Mutating a nanobody against an HD domain-containing protein

The surface covered by this nanobody was a mostly helical face of an HD domain-containing protein from Verrucomicrobiae. It mixed hydrophobic side chains with charged and polar ones, and took in part of an adjoining loop. All structures and outcomes here were computed, so experiments might show different effects on binding.

Target sequence: MLTSSELPLWQLVTARFRLGAHSDHGPRHWRTVLRNGLYLCRHHAADEEVIRFFALFHDSCRENEYRDPQHGLRGAQLALEFREAGHYQLDDTRMGLLVTACEIHNGAAPQSDPTLAVCLDADRLDLGRVGITPDPARLSTSTARDIAARLAWHELESK

Starting nanobody sequence: QVQLVESGGGSVQAGGSLRLSCAASGRTSSILSMAWFRQAPGKERENVAVIYRVGGTTYYAESVKGRFTISRDNAKNTVYLQMNSLKPEDTAVYYCAALALVRDSSGILILEEYWGQGTQVTVSS

In silico complex, binder last:
């Protein structure tokens, strides 16, 4: 869940989001990606802080709800701008992971790097919001593949 | 920072194959991905293929899927584009590109694009 220290950053990013609060790619989706990512972090050795920023930034610069092939890179650019402005801290190596996760999240094949894997799965496990059943073959972590294969979506809501 | 040198271009008849190479030097550890682009006369430059450093993920333009393969030799800091079943419409100048996370002269971390000089590929019918 969001921490009190993260809330100001999330409010700033939300305020500039172009598609509005009811978007399929807006703040509700970002919070679901965060929930999914934090669940998967309990089962995999992934960088939780990178995942938290990924949830916030990955779709933050969407210009439409359909095909928007550059939105991941625009989200990464916003993450770099906000870091430079002092809104959060993340070292250079972990910024590289965040930028890569944002850029590839839309179309990449399953990933072996645990942080990239959790980022991609956290996002793809929310495909139900747009009427798409997540395909286990497109998921990277064993945990996400098992949830999707069993249609056990309720497990993502547990503690 | 980063310098890119392409090689392997040339002329081939339709159905043939060519292998392009792109050697990276300089601050290569800052590179997040390397890519091939191409530009035919009178057309806009288009992305052909990308390979990402973390995870080794690849991307291909729909027009080249199944015919082209991007790969990397990390020991040589070199990326390749194997081009098979070439068609006249593949005729273009092919450019190697890198996307890197670097600090500018003011110390600000930015995404920077680096480009090679290009190599001509000509496919005759």
């Amino acid at each position: 869940m969001l921490t009190s220290s993260e809330l100001p950053l999330w409010q700033l990013v939300t305020a500039r989001f172009r598609l509005g609060a009811h978007s399929d790619h807006g703040p509700r989706h970002w919070r679901t990606v965060l929930r999914n990512g934090l669940y998967l972090c309990r089962h995999h050795a992934a960088d939780e802080e990178v995942i938290r920023f990924f949830a916030l930034f990955h779709d933050s610069c969407r210009e439409n709800e359909y095909r928007d092939p550059q939105h991941g890179l625009r989200g990464a650019q916003l993450a770099l701008e906000f870091r430079e402005a002092g809104h959060y801290q993340l070292d250079d190596t972990r910024m590289g992971l965040l930028v890569t996760a944002c850029e590839i999240h839309n179309g990449a094949a399953p990933q072996s790097d645990p942080t990239l894997a959790v980022c991609l799965d956290a996002d793809r496990l929310d495909l139900g919001r747009v009427g798409i059943t997540p395909d286990p073959a497109r998921l990277s972590t064993s945990t996400a593949r098992d949830i999707a294969a069993r249609l056990a979506w309720h497990e993502l809501e547990s503690k | 920072q980063v310098q890119l040198v392409e090689s392997g271009g040339g002329s081939v008849q339709a159905g043939g194959s060519l292998r392009l190479s792109c050697a990276a030097s300089g601050r290569t550890s800052s590179i997040l991905s390397m890519a091939w682009f191409r530009q035919a006369p009178g057309k806009e430059r288009e992305n052909v293929a990308v390979i990402y450093r973390v995870g080794g993920t690849t991307y291909y333009a729909e027009s080249v899927k199944g015919r082209f393969t991007i790969s990397r030799d990390n020991a040589k800091n070199t990326v390749y584009l194997q081009m098979n079943s070439l068609k006249p419409e593949d005729t273009a100048v092919y450019y190697c590109a890198a996307l890197a996370l670097v600090r500018d002269s003011s110390g600000i971390l930015i995404l920077e694009e680096y480009w090679g000089q290009g190599t001509q590929v000509t496919v005759s019918s």

Residues were numbered sequentially along each chain, not by an antibody scheme. All three complementarity-determining regions (CDRs) of the starting binder touched the target: CDR1 through Leu32, CDR2 through Tyr52, Val54 and Thr57, and CDR3 through Leu101, Arg103, Ile108, Leu109 and Leu111. Each candidate was made by mutating the best design so far and was compared with it, and only improvements were carried forward.

The first candidate, L101D+L111I, was predicted to bind far more weakly. Binder Leu101 had rested against target Leu80 and Met95, and binder Leu111 against target Leu80 and Val99. The mutant could not be placed reliably. Burying an aspartate among hydrophobic groups was probably costly, although the two mutations were not separated.

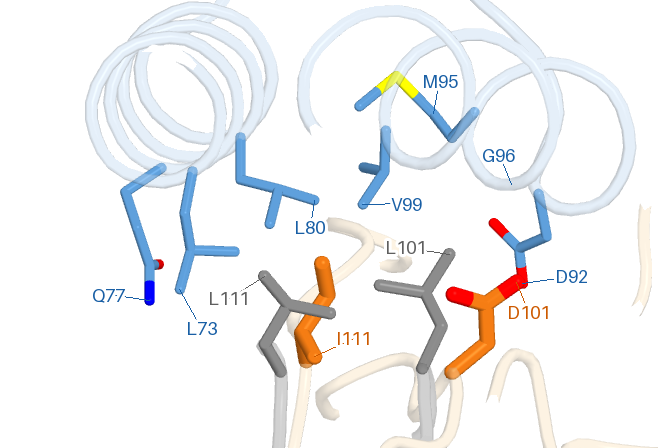
L101D+L111I overlaid on the earlier pose near target Leu80, Met95 and Val99, with old side chains gray, new ones orange and target residues blue. Dashes in these pictures mark polar contacts in a single prediction; the discussion ignores those that don't recur across predictions.

With Y52R, predicted affinity was much lower. The binder's tyrosine had lain against target Glu103 and Ile104, and no dependable binding geometry emerged for arginine. A nearby opposite charge was apparently no substitute for the packing of an aromatic ring.

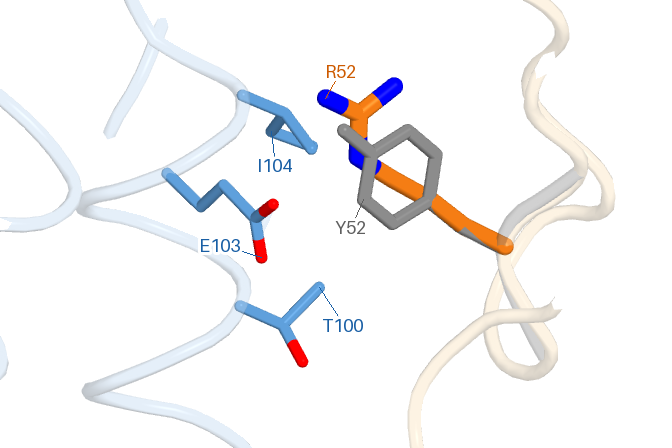
Y52R overlaid on the earlier pose beside target Thr100, Glu103 and Ile104.

L111F made the modelled interaction far weaker. Leucine had fitted against target Leu80 and Val99, whereas phenylalanine left the binder's placement uncertain. Both residues are hydrophobic, so the difficulty may have been the shape of the broad, rigid ring.

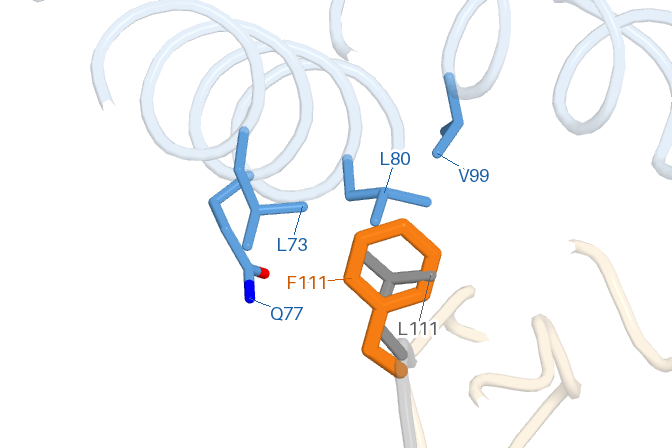
L111F overlaid on the earlier pose among target Leu73, Gln77, Leu80 and Val99.

L32V+I108L also had much lower predicted affinity. Binder Leu32 had touched target Gly96 and Val99, but the shorter valine reached only Val99. Binder position 108 still met target Glu84, and binder Tyr59 gained a hydrogen bond to the backbone of target Ile104. The lost CDR1 packing was a plausible cause, though not an isolated one.

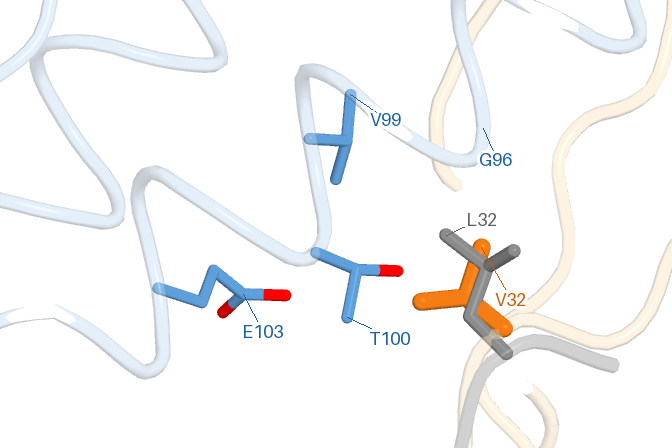
L32V beside target Gly96 and Val99.

The candidate carrying R103P was predicted to bind much more weakly. Binder Arg103 had formed a salt bridge with target Asp92, despite lying near the positive target Arg83. The mutant had no trustworthy placement. Proline cannot form that bridge, and its constrained backbone may also have disturbed CDR3.

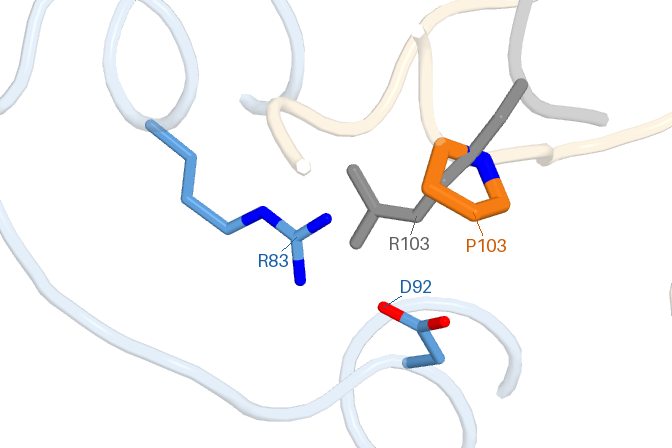
R103P with target Arg83 and Asp92.

L99M+I108R raised predicted affinity and became the best design so far. Binder Leu99 had only grazed target Leu73 and Glu103, and methionine made no lasting contact. Arginine at binder position 108 lay against target Glu84 as isoleucine had, perhaps suiting its negative charge better. Binder Thr57 also gained packing against target Ile104, and binder Tyr59 a hydrogen bond to that residue's backbone. Neither mutation could be credited alone.

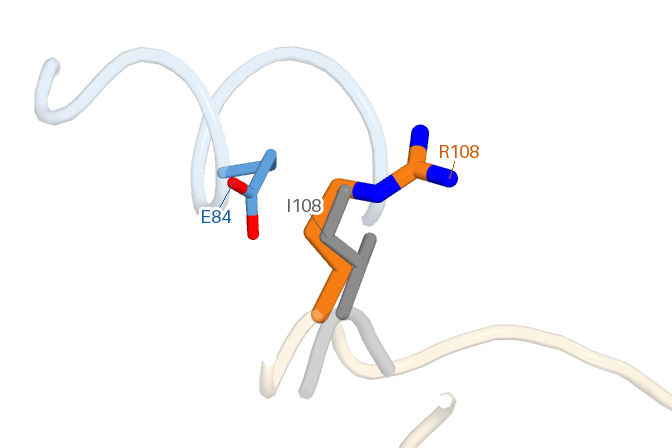
I108R next to target Glu84.

V54I left predicted affinity essentially unchanged and was not kept. Isoleucine touched target Leu97, Asp113 and Leu116 just as valine had, suggesting room for an extra carbon but little reward for it.

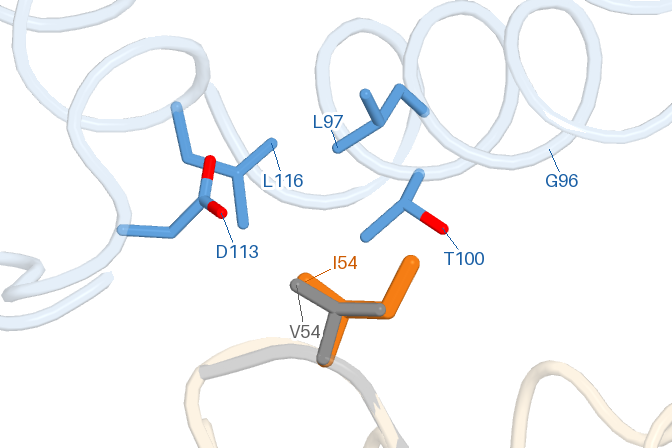
V54I among target Leu97, Asp113 and Leu116.

Under L101I+R103E, the modelled interaction got far weaker. Binder Leu101 had contacted target Leu80 and Met95, and binder Arg103 had paired with target Asp92, but the new complex was too uncertain to assign contacts. Glutamate could have repelled Asp92, and isoleucine, which branches closer to the backbone, could have spoiled the packing.

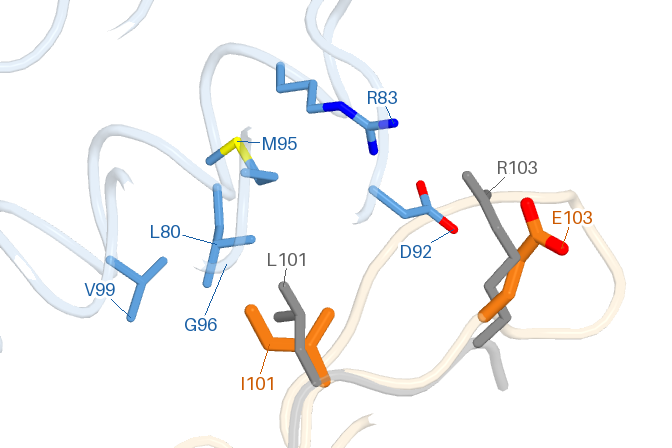
L101I+R103E overlaid on the earlier pose near target Leu80, Arg83, Asp92 and Met95.

G56D+R103P was predicted to bind more weakly. Where glycine had made no consistent contact, binder Asp56 formed hydrogen bonds with target Gln111 and Ser112, and binder Arg108 gained one to the backbone of target Glu84. However, proline gave up the salt bridge to target Asp92, binder Thr57 and Tyr59 lost their contacts with target Ile104, and binder Leu109 left target Met95. These losses seemed to outweigh the new bonds.

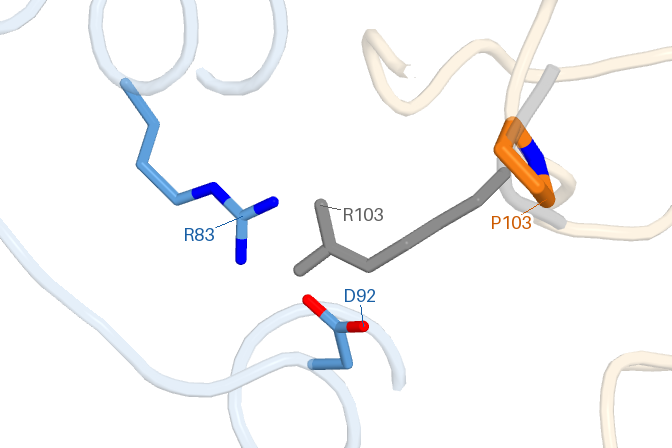
R103P near target Arg83 and Asp92.

M99R strengthened the modelled interaction and was carried forward. Methionine had found no stable partner, whereas binder Arg99 formed a salt bridge with target Glu103. Because this was a single mutation, the gain belonged to it, most likely through adding a charge pair without sacrificing an existing contact.

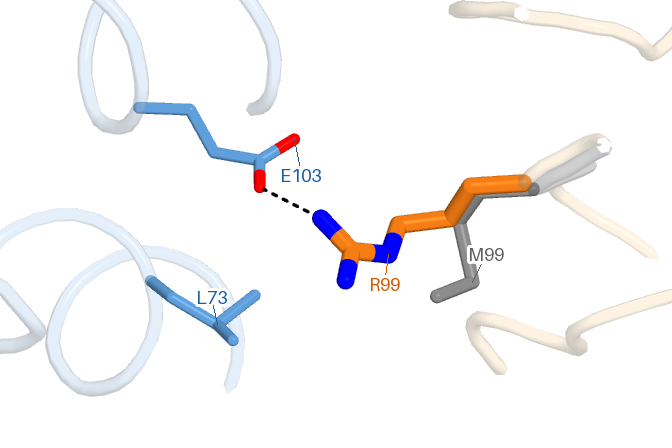
M99R with target Leu73 and Glu103.

V54I+L111R was predicted to bind more tightly and became the best design so far. Binder Arg111 kept leucine's contact with target Leu80 and lost that with Val99. In exchange it made a salt bridge to target Glu103, packed against and hydrogen-bonded to target Gln77, and hydrogen-bonded to the backbone of target Leu73. Arginine can do all this because its flexible hydrocarbon stem ends in a charged group with several hydrogen-bond donors.

In CDR2, binder Ile54 touched target Leu97 and Leu116, where valine had most recently touched Asp113 and Leu116. Binder Tyr52 gained a hydrogen bond to target Glu103, while binder Tyr59 lost its bond to target Ile104. Since V54I alone had been neutral in an earlier background, arginine was the likelier source of the gain.

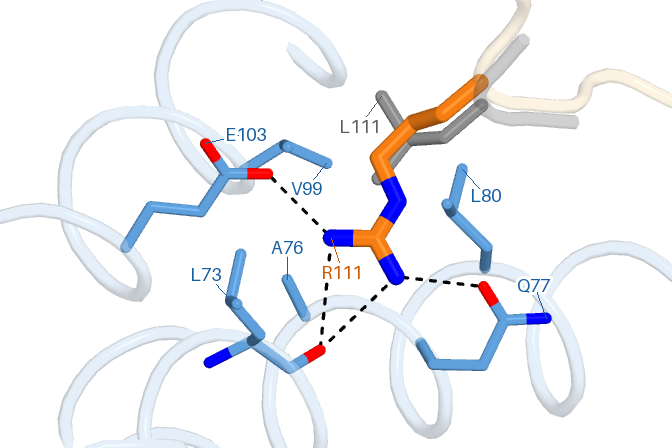
L111R among target Leu73, Gln77, Leu80, Val99 and Glu103.

Predicted affinity fell sharply with Y52N. Tyrosine had packed against target Glu103 and Ile104 and hydrogen-bonded to the former, while the small asparagine merely brushed the surface. Binder Leu32, Ile54 and Thr57 also lost contact with target Val99, Leu116 and Ile104, respectively. Together with Y52R, this suggested that the ring supported the surrounding interface.

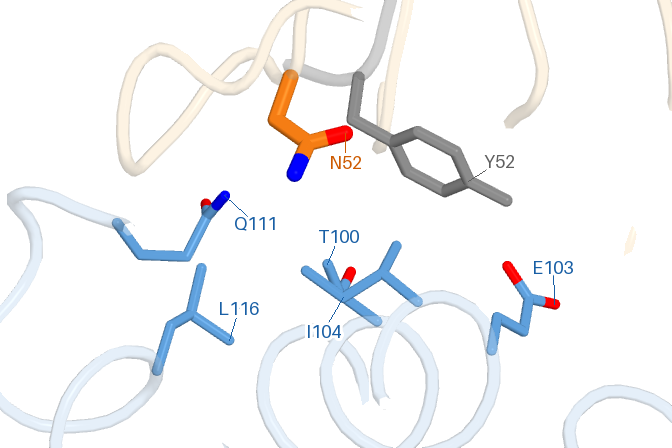
Y52N near target Thr100, Glu103, Ile104, Gln111 and Leu116.

T57E+R103E gave a much weaker modelled interaction. Binder Glu57 retained threonine's contacts with target Ile104, Ala108 and Gln111 and added a hydrogen bond to the backbone of target Ala109. At binder position 103, however, the salt bridge to target Asp92 gave way to two neighbouring negative charges. That reversal was the more obvious suspect, though it was never tested alone.

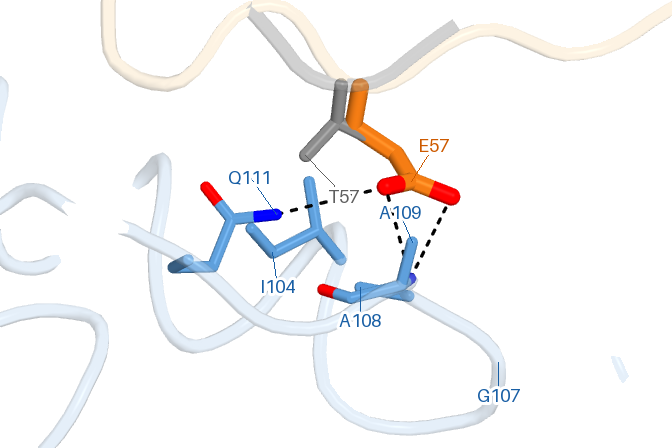
T57E beside target Ile104, Ala108, Ala109 and Gln111.

For T57I+R111L, predicted affinity was far lower. Binder Ile57 touched target Ile104 and Gln111 but lacked threonine's hydrogen bond to the latter. Binder Leu111 returned to target Leu80 and Val99, surrendering the polar links to target Leu73, Gln77 and Glu103. Both mutations traded polar bonds for simple packing, and either could have contributed.

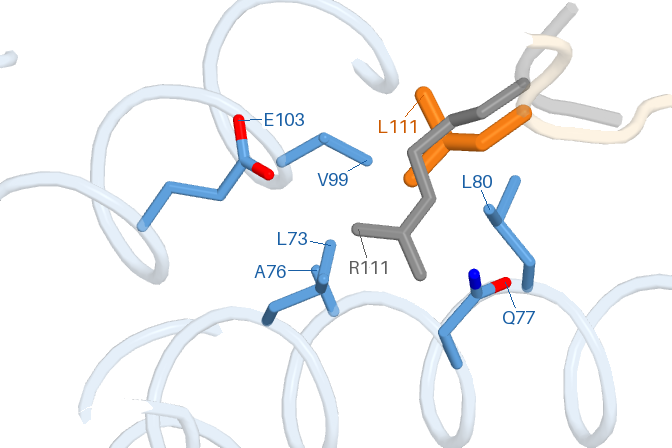
R111L among target Leu73, Gln77, Leu80, Val99 and Glu103.

L32V+L109Y greatly weakened the modelled interaction. Binder Val32 lost target Gly96 and only skimmed Val99. Binder Tyr109 kept target Asp92 and Met95, exchanged target Leu80 for Arg83, and hydrogen-bonded through its backbone to target Glu84. Binder Arg111 meanwhile lost its bond to target Leu73 and its packing against Gln77. The shorter valine, the bulkier tyrosine or both may have loosened the fit.

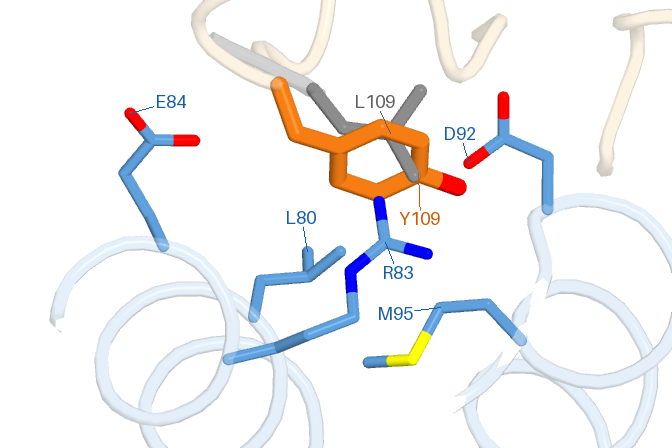
L109Y with target Leu80, Arg83, Glu84, Asp92 and Met95.

The best design overall came from the V54I+L111R candidate. It differed from the starting nanobody by V54I+L99R+I108R+L111R, had a confidently modelled interface, and was predicted to bind far more tightly than the start.

Final nanobody sequence: QVQLVESGGGSVQAGGSLRLSCAASGRTSSILSMAWFRQAPGKERENVAVIYRIGGTTYYAESVKGRFTISRDNAKNTVYLQMNSLKPEDTAVYYCAARALVRDSSGRLIREEYWGQGTQVTVSS

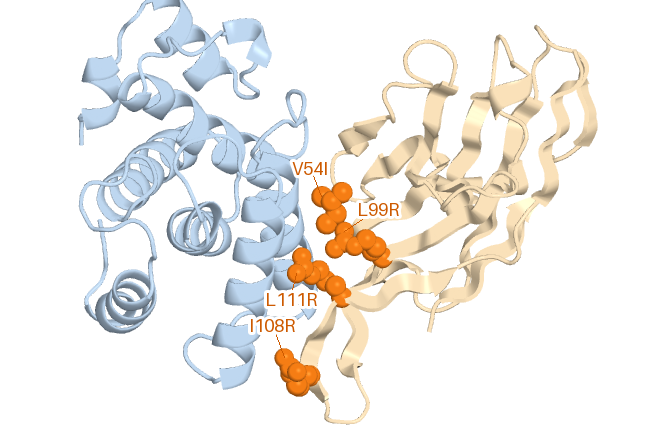
The whole final complex, with the target pale blue, the binder pale orange and side chains that differ from the start as orange spheres.

The predictions favored hydrophobic packing combined with arginines facing the target's acidic residues. Binder Leu32, Leu101 and Leu109 covered target Leu80, Met95, Gly96 and Val99, while valine or isoleucine at binder position 54 suited target Leu116. Binder Tyr52 and Thr57 both packed against target Ile104, with hydrogen bonds to target Glu103 and Gln111, respectively. Arginine was favored at binder positions 99 and 111 opposite target Glu103, at binder position 103 opposite target Asp92 and, less certainly, at binder position 108 beside target Glu84.

The clearest changes to avoid in the binder were replacing Tyr52, placing phenylalanine at position 111 and giving up Arg103. Paired mutations also argued, less directly, against shortening Leu32, altering Leu101 or enlarging Leu109. On this surface, even exchanges between hydrophobic residues could carry a large predicted cost.